Changing a minibinder against EspC

Target sequence: MSADLVITEDMLAHMAGTFDDLGESAEEVAPQLPISVDGGIATDIITDLMGTLDYAGSTFAANCHGCADNLRTLVANHQENEATVMEYLHGLKEQMS

Starting binder sequence: SKELEKFILLLATEEPNPDTVKKLIKRLVQKIVKEKGIPVKEIEVEYDEEDHAFVVKLYDEDGNESTMRIYVKSEKDYKQLFYLLAFYFILNS

Structure prediction before any mutation:
Amino acid sequence: MSADLVITEDMLAHMAGTFDDLGESAEEVAPQLPISVDGGIATDIITDLMGTLDYAGSTFAANCHGCADNLRTLVANHQENEATVMEYLHGLKEQMS
Amino acid sequence: SKELEKFILLLATEEPNPDTVKKLIKRLVQKIVKEKGIPVKEIEVEYDEEDHAFVVKLYDEDGNESTMRIYVKSEKDYKQLFYLLAFYFILNS
């Protein structure tokens, strides 16, 4: 017998809140990170680096808010069982790829 | 699946370690260097605890060093950098 992860209404509500918080923060991080460079070849990558983080942040935020809403729907419909939540997260992974 | 379990664990984890973030930064820089065709011989990434910055050092074929510093002034910014980097590689895997 192992202590498997038990998914509860409180756990799903926390996950939903965490998704929203991560989404909001991800939209802010890349534009606000101070970066310094000494003028060498590192200068050639900085724009692509920040653009990649900004793209990842915007995409991640949109998915995070969607995940939060869907988890809240599962709780509202009393579907907070492990199989249903894992099925949802698996479907989300397929969508994101 | 293992990928979904990793995704859940990533979202539930609030204290990533600097070694993981260093590796992810290095991977991203390697990807950019390769895609742009920049002649980089070596990439080193360190974390400066005193300045709260990830230090990326790039060495060209002649051994010249070029340095970039990414400042993460708060624990929140540090965690969010980790999540963005990890998500980027999940999205593009």

The target was EspC, a secreted virulence factor of Actinomycetes. The 93-residue binder began with its third strand paired against the target's Pro34 to Asp38. Its second and third helices covered a largely nonpolar helical surface, including the target's Ile45, Leu49, Leu53 and Phe60, while its first helix touched the target's Phe19 and Leu89. All structures and effects on binding here were a prediction model's presumably reasonable guesses, not measurements.

Trial 1. The binder's third strand received Glu65→Leu and Arg69→Phe. Glu65 had grazed the target's Asp38, and Arg69 had shared a backbone hydrogen bond with the target's Ser36. The pair was predicted to be harmless but no improvement, and was not kept. Both contacts survived, probably because strand pairing uses main-chain atoms that phenylalanine also supplies.

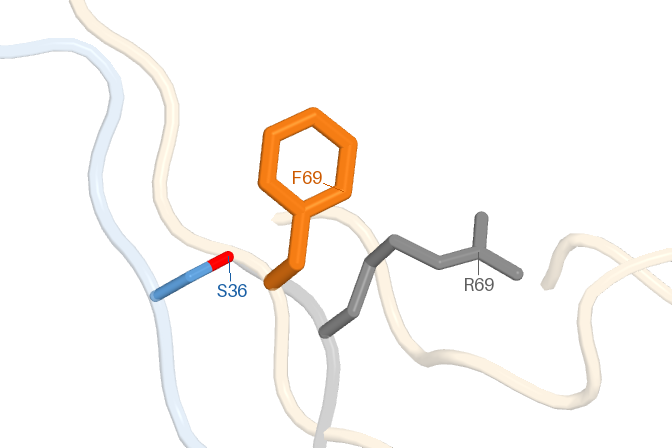
Arg69→Phe beside the target's Ser36, with the old side chain gray, the new one orange and target residues blue. Dashes in these pictures mark polar contacts in a single prediction; the description keeps to bonds found in a majority of the models.

Trial 2. Glu5→Arg altered a first-helix residue with no steady target contact, and Ile70→Tyr a third-strand residue resting on the target's Ile35. This design was predicted to bind worse and was dropped. The model could not place it with confidence. A bulky tyrosine may have crowded the paired strands, though the arginine could also have been responsible.

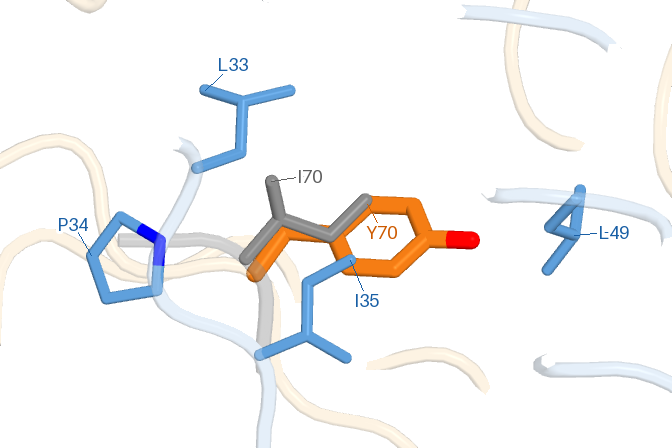
Ile70→Tyr with the target's Leu33, Pro34, Ile35 and Leu49.

Trial 3. Ile8→Val shortened a first-helix side chain that only brushed the target's Met15. The calculation was indifferent, so the starting design remained the running best. Valine had no steady contact, which suggested that the faint touch had been worth little.

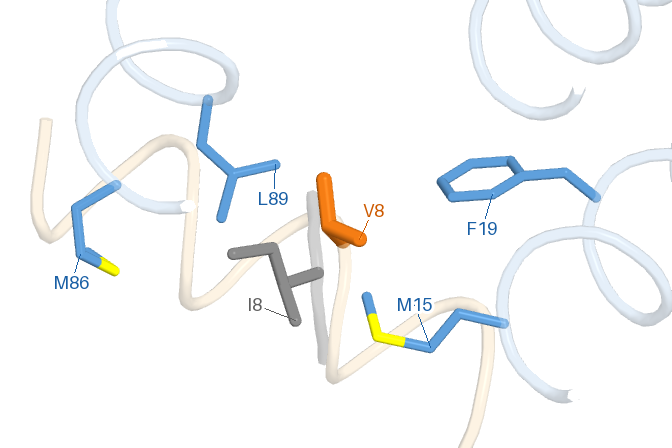
Ile8→Val near the target's Met15, Phe19, Met86 and Leu89.

Trial 4. Leu4→Val trimmed another first-helix residue, which had lain against the target's Leu89. The change was predicted to be helpful and gave a new running best. Val4 now met the target's Asn63, and the binder's Leu9 reached the target's Met96. The smaller side chain seemingly let the helix sit differently against the target.

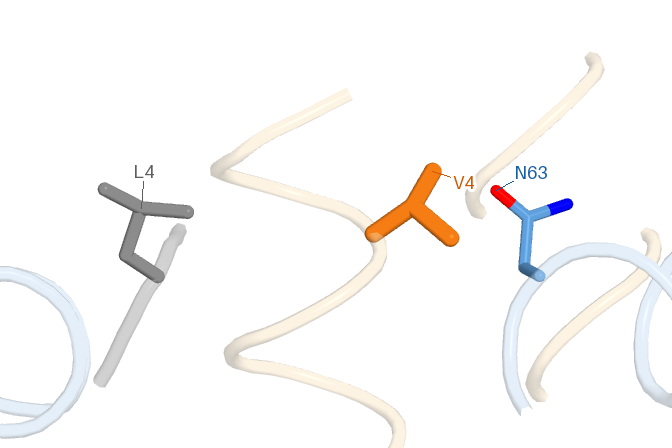
Leu4→Val and the target's Asn63, with the old binder laid onto the new pose.

Trial 5. Lys6→Tyr replaced a first-helix lysine that touched the target's Gln95 and Met96 and hydrogen-bonded to the Gln95 backbone. Predicted binding stayed about the same, and the change was left behind. Tyrosine found no steady partner, while the binder's Lys2 picked up the target's Leu92. The lysine's hydrogen bond appeared dispensable, perhaps because the end of the target chain was exposed to water.

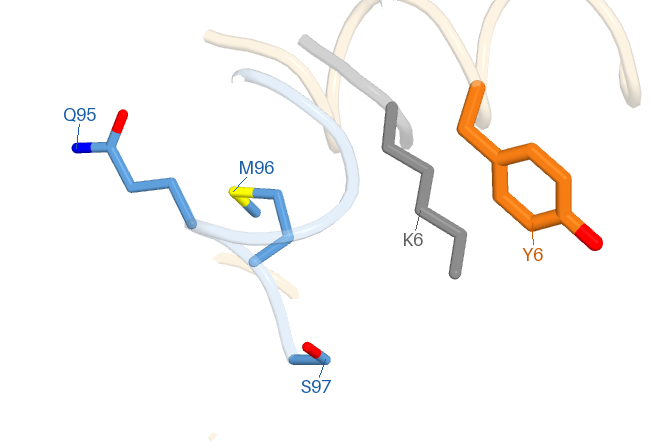
Lys6→Tyr beside the target's Gln95, Met96 and Ser97.

Trial 6. Ser66→Lys in the third strand came with Asn92→Phe in the third helix. Ser66 had nestled against the target's Gly40 and Ile41, hydrogen-bonding to Asp38 and the backbone of Ile41 and Ala42; Asn92 had skimmed the target's Tyr55. The calculation disfavored the pair, and it was discarded. No reliable binding arrangement emerged. A long lysine plausibly could not fit where serine had capped the start of a target helix, but its effect was not separated from the phenylalanine's.

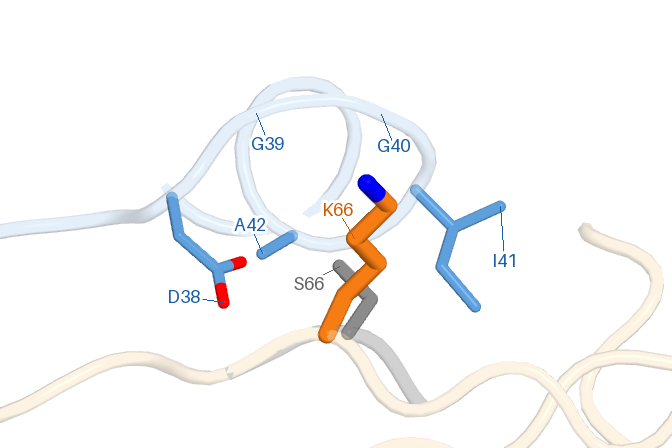
Ser66→Lys with the target's Asp38, Gly39, Gly40, Ile41 and Ala42.

Trial 7. Leu10→Ala shrank a first-helix residue touching the target's Met96, and Phe87→Leu a third-helix residue lying on the target's Thr59 and Phe60. Together they were predicted to be harmful and were not kept. Ala10 still reached Met96, while Leu87 held only Phe60. Both side chains offered less nonpolar surface, so either could have loosened the fit.

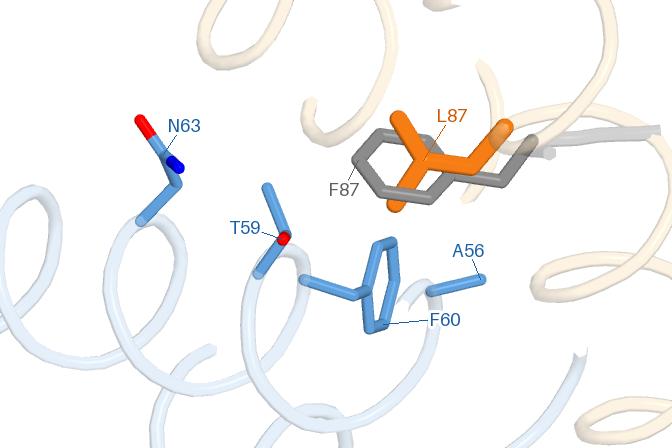
Phe87→Leu against the target's Ala56, Thr59, Phe60 and Asn63.

Trial 8. Lys6→Leu revisited the lysine beside the target's Gln95 and Met96. With it came Leu84→Ile, at a third-helix position touching the target's Val29, Leu53, Ala56 and Gly57. The result was predicted to bind far better and became the running best. Leu6 had no steady contact, whereas Ile84 met Ala30, Ala56, Gly57 and Phe60, and the binder's Lys76 gained the target's Ser25 and Val29. Isoleucine's branching may have suited the hollow left by the small target residues, although neither change was tested alone.

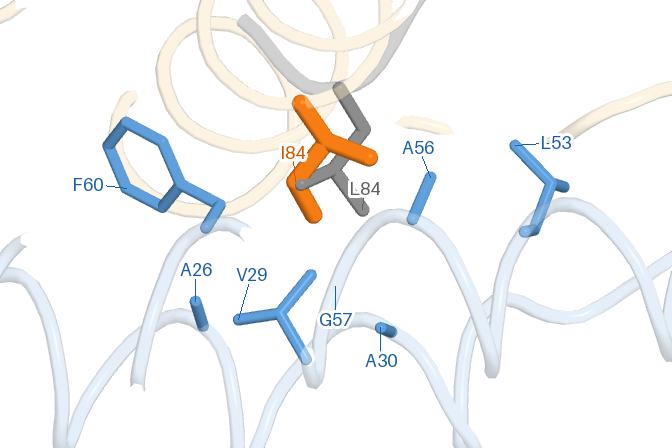
Leu84→Ile among the target's Val29, Ala30, Leu53, Ala56, Gly57 and Phe60.

Trial 9. Ile38→Leu reshaped a binder loop residue that leaned on the target's Ile41 and Asp44. The change was predicted to be neutral and was not carried forward. Leucine kept both partners, so this spot apparently accepted either shape of nonpolar side chain.

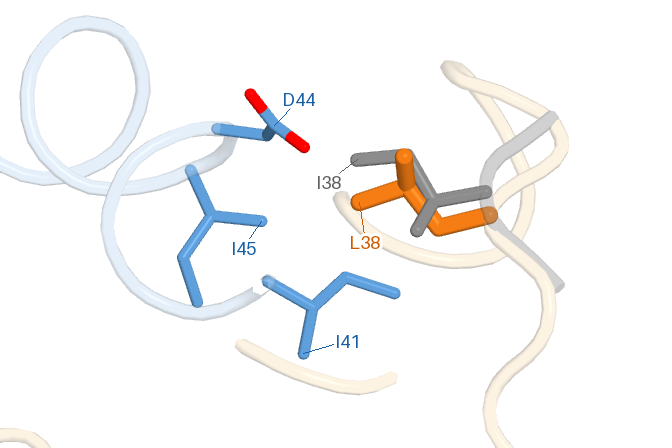
Ile38→Leu near the target's Ile41, Asp44 and Ile45.

Trial 10. Glu5→Met in the first helix was paired with Met68→Ile in the third strand. Glu5 had lacked a steady partner, while Met68 had touched the target's Ile35, Val37, Ile45, Ile46 and Leu49. The calculation favored this design, making it the running best. Met5 settled among the target's Phe19, Cys67, Leu71, Tyr88 and Leu92, and Ile68 sat on Ala42, Ile45 and Leu49. A flexible, uncharged methionine filling that oily pocket was a plausible reason, but isoleucine, which suits strands, may have contributed too.

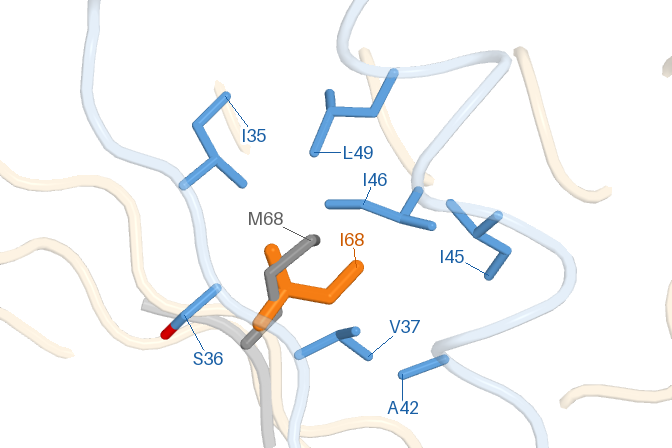
Met68→Ile among the target's Ile35, Val37, Ala42, Ile45, Ile46 and Leu49.

Trial 11. Thr67→Ile altered a third-strand residue hydrogen-bonded to the target's Asp38, and Asp77→Ala a third-helix residue resting on the target's Val29 and Leu33. Neither better nor worse binding was predicted, and the running best stood. Ile67 preserved the backbone pairing and lay against Asp38, while Ala77 only grazed its partners. Again the main chain seemed to matter more than the side chain.

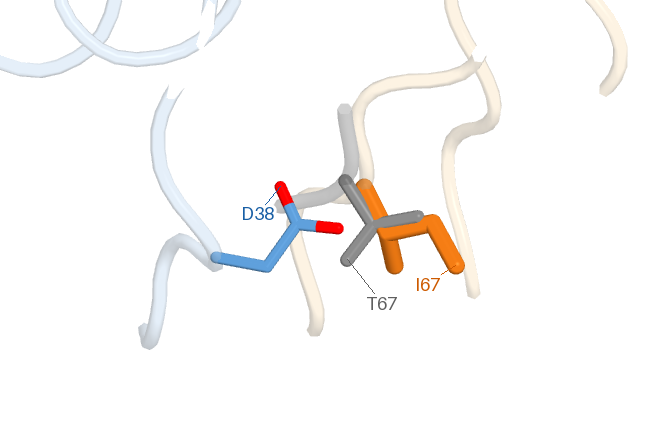
Thr67→Ile beside the target's Asp38.

Trial 12. The binder's third helix received Ile84→Glu and Tyr88→Asn. Ile84 had covered the target's Ala56, Gly57 and Phe60, and Tyr88 its Thr52, Tyr55 and Ala56. This version was predicted to bind far worse and was dropped. Glu84 lay on Leu53 and Gly57, having lost Phe60, and Asn88 scarcely reached Thr52 and Ala56. Burying a charge and removing a broad ring were both likely costs, in unknown proportion.

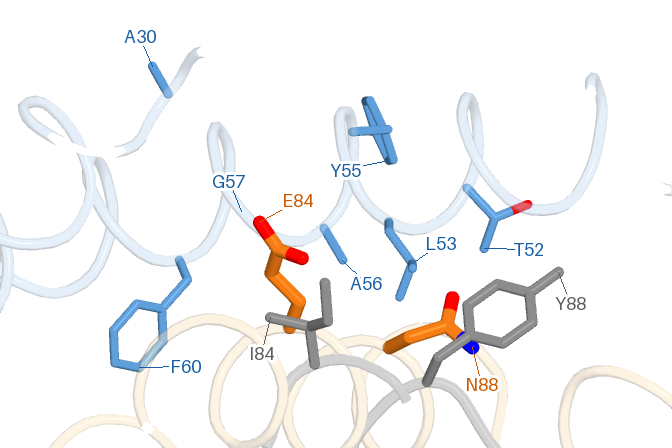
Ile84→Glu and Tyr88→Asn facing the target's Thr52, Leu53, Tyr55, Ala56, Gly57 and Phe60.

Trial 13. Lys2→Arg changed a first-helix residue touching the target's Tyr88, and Leu58→Pro a second-strand residue on the target's Ile41, Ala42 and Ile45. The pair was predicted to be harmless, without any gain, and was not kept. Both new residues retained those partners. Proline usually disturbs strands, but here its nonpolar ring apparently stood in for leucine.

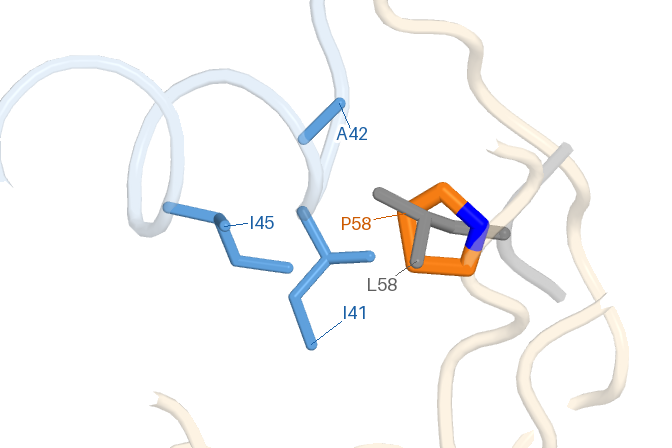
Leu58→Pro against the target's Ile41, Ala42 and Ile45.

Trial 14. Ile68→Glu replaced the third-strand residue lying on the target's Ala42, Ile45 and Leu49, and Val72→Arg a loop residue grazing the target's Leu33. The calculation strongly disfavored them, and both were discarded. Glu68 hydrogen-bonded to the target's Ser36 and Thr43, but left Ile45 and Leu49 and came near the negatively charged Asp38. Arg72 only brushed Val29 and Gln32. Lost nonpolar packing and charge repulsion probably outweighed the new bonds, though arginine's share was unknown.

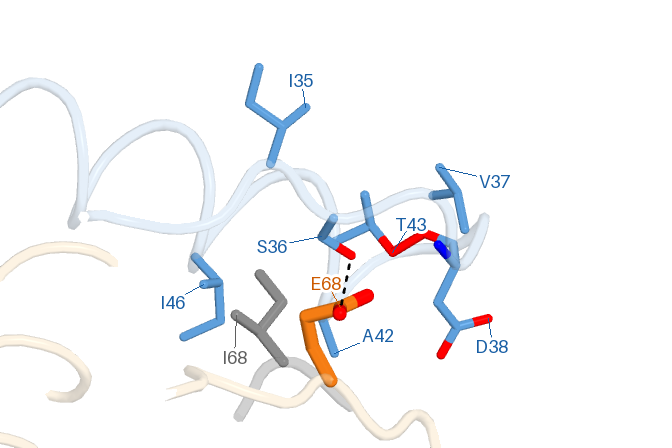
Ile68→Glu with the target's Ile35, Ser36, Asp38, Ala42, Thr43 and Ile46.

Trial 15. Val33→Ile enlarged a second-helix residue just reaching the target's Ile45, and Leu58→Met returned to the strand position over the target's Ile41, Ala42 and Ile45. The calculation showed no preference, so neither was carried forward. Each kept its predecessor's contacts, although the binder's Ile38 slipped off the target. With leucine, proline and methionine all accepted, position 58 seemed undemanding about nonpolar shape.

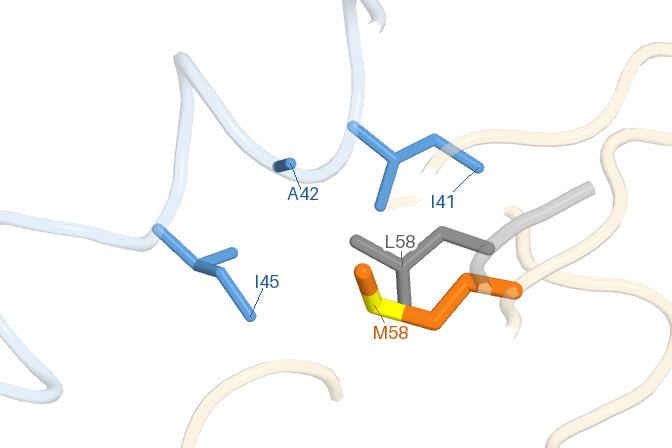
Leu58→Met against the target's Ile41, Ala42 and Ile45.

Trial 16. The first helix received Val4→Ile and Met5→Lys. Val4 had touched the target's Asn63, and Met5 had occupied the pocket around the target's Phe19, Leu71 and Tyr88. The changes were predicted to be harmful and were not kept. Ile4 merely skimmed the target's Leu92, Lys5 had no steady contact, and the binder's Ile8 left the target's Phe60 and Asn63. A charge was probably unsuited to the pocket, and extra bulk at position 4 may also have displaced the helix.

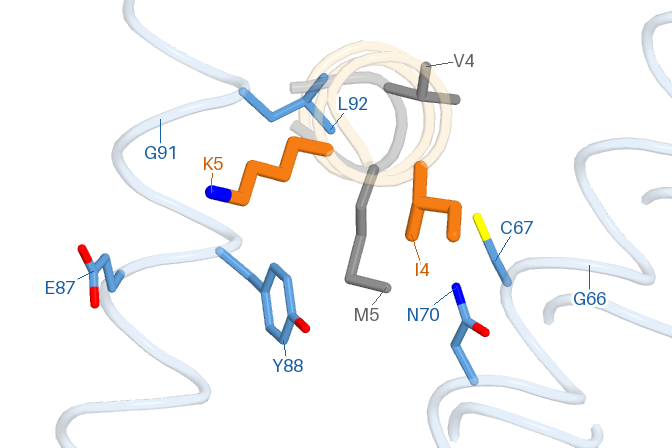
Val4→Ile and Met5→Lys near the target's Cys67, Asn70, Tyr88 and Leu92.

The best design overall came from trial 10 and was predicted to bind far better than the start. It carried Leu4→Val, Glu5→Met, Lys6→Leu, Met68→Ile and Leu84→Ile, and in its confidently modelled interface Leu6 did reach the target's Gln95 and Met96.

Final binder sequence: SKEVMLFILLLATEEPNPDTVKKLIKRLVQKIVKEKGIPVKEIEVEYDEEDHAFVVKLYDEDGNESTIRIYVKSEKDYKQLFYILAFYFILNS

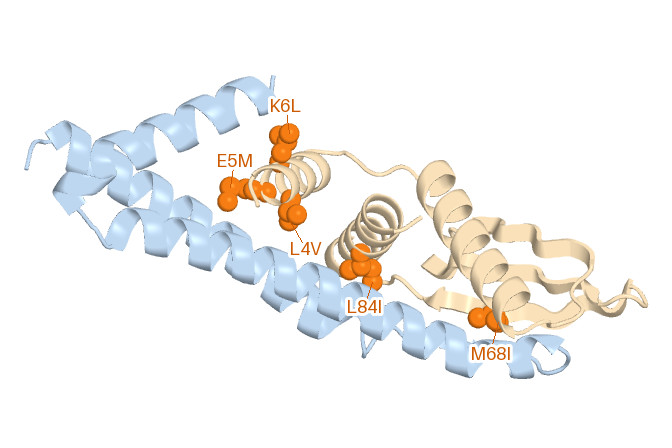
The final complex, with the target pale blue, the binder pale orange and side chains that differ from the start as orange spheres.

For this target, the predictions favored nonpolar packing on either side of a paired strand. In the binder's first helix, they favored a small valine at position 4, the only gain traced to a single change, and methionine at position 5 in the pocket by the target's Phe19 and Tyr88. In the third helix, they favored isoleucine at 84 over the target's Ala56, Gly57 and Phe60, with aromatic rings at 87 and 88.

Along the third strand, the favored design kept backbone pairing through binder positions 67, 69 and 71, a small serine at 66, and isoleucines at 68 and 70 facing the target's Ile45, Leu49 and Ile35. Binder positions 38, 58, 67 and 69 tolerated other nonpolar side chains. The predictions argued against putting a new charge at 5, 66, 68 or 84, a bulky ring at 70, or smaller residues at 87 and 88, although each of these warnings came from paired changes.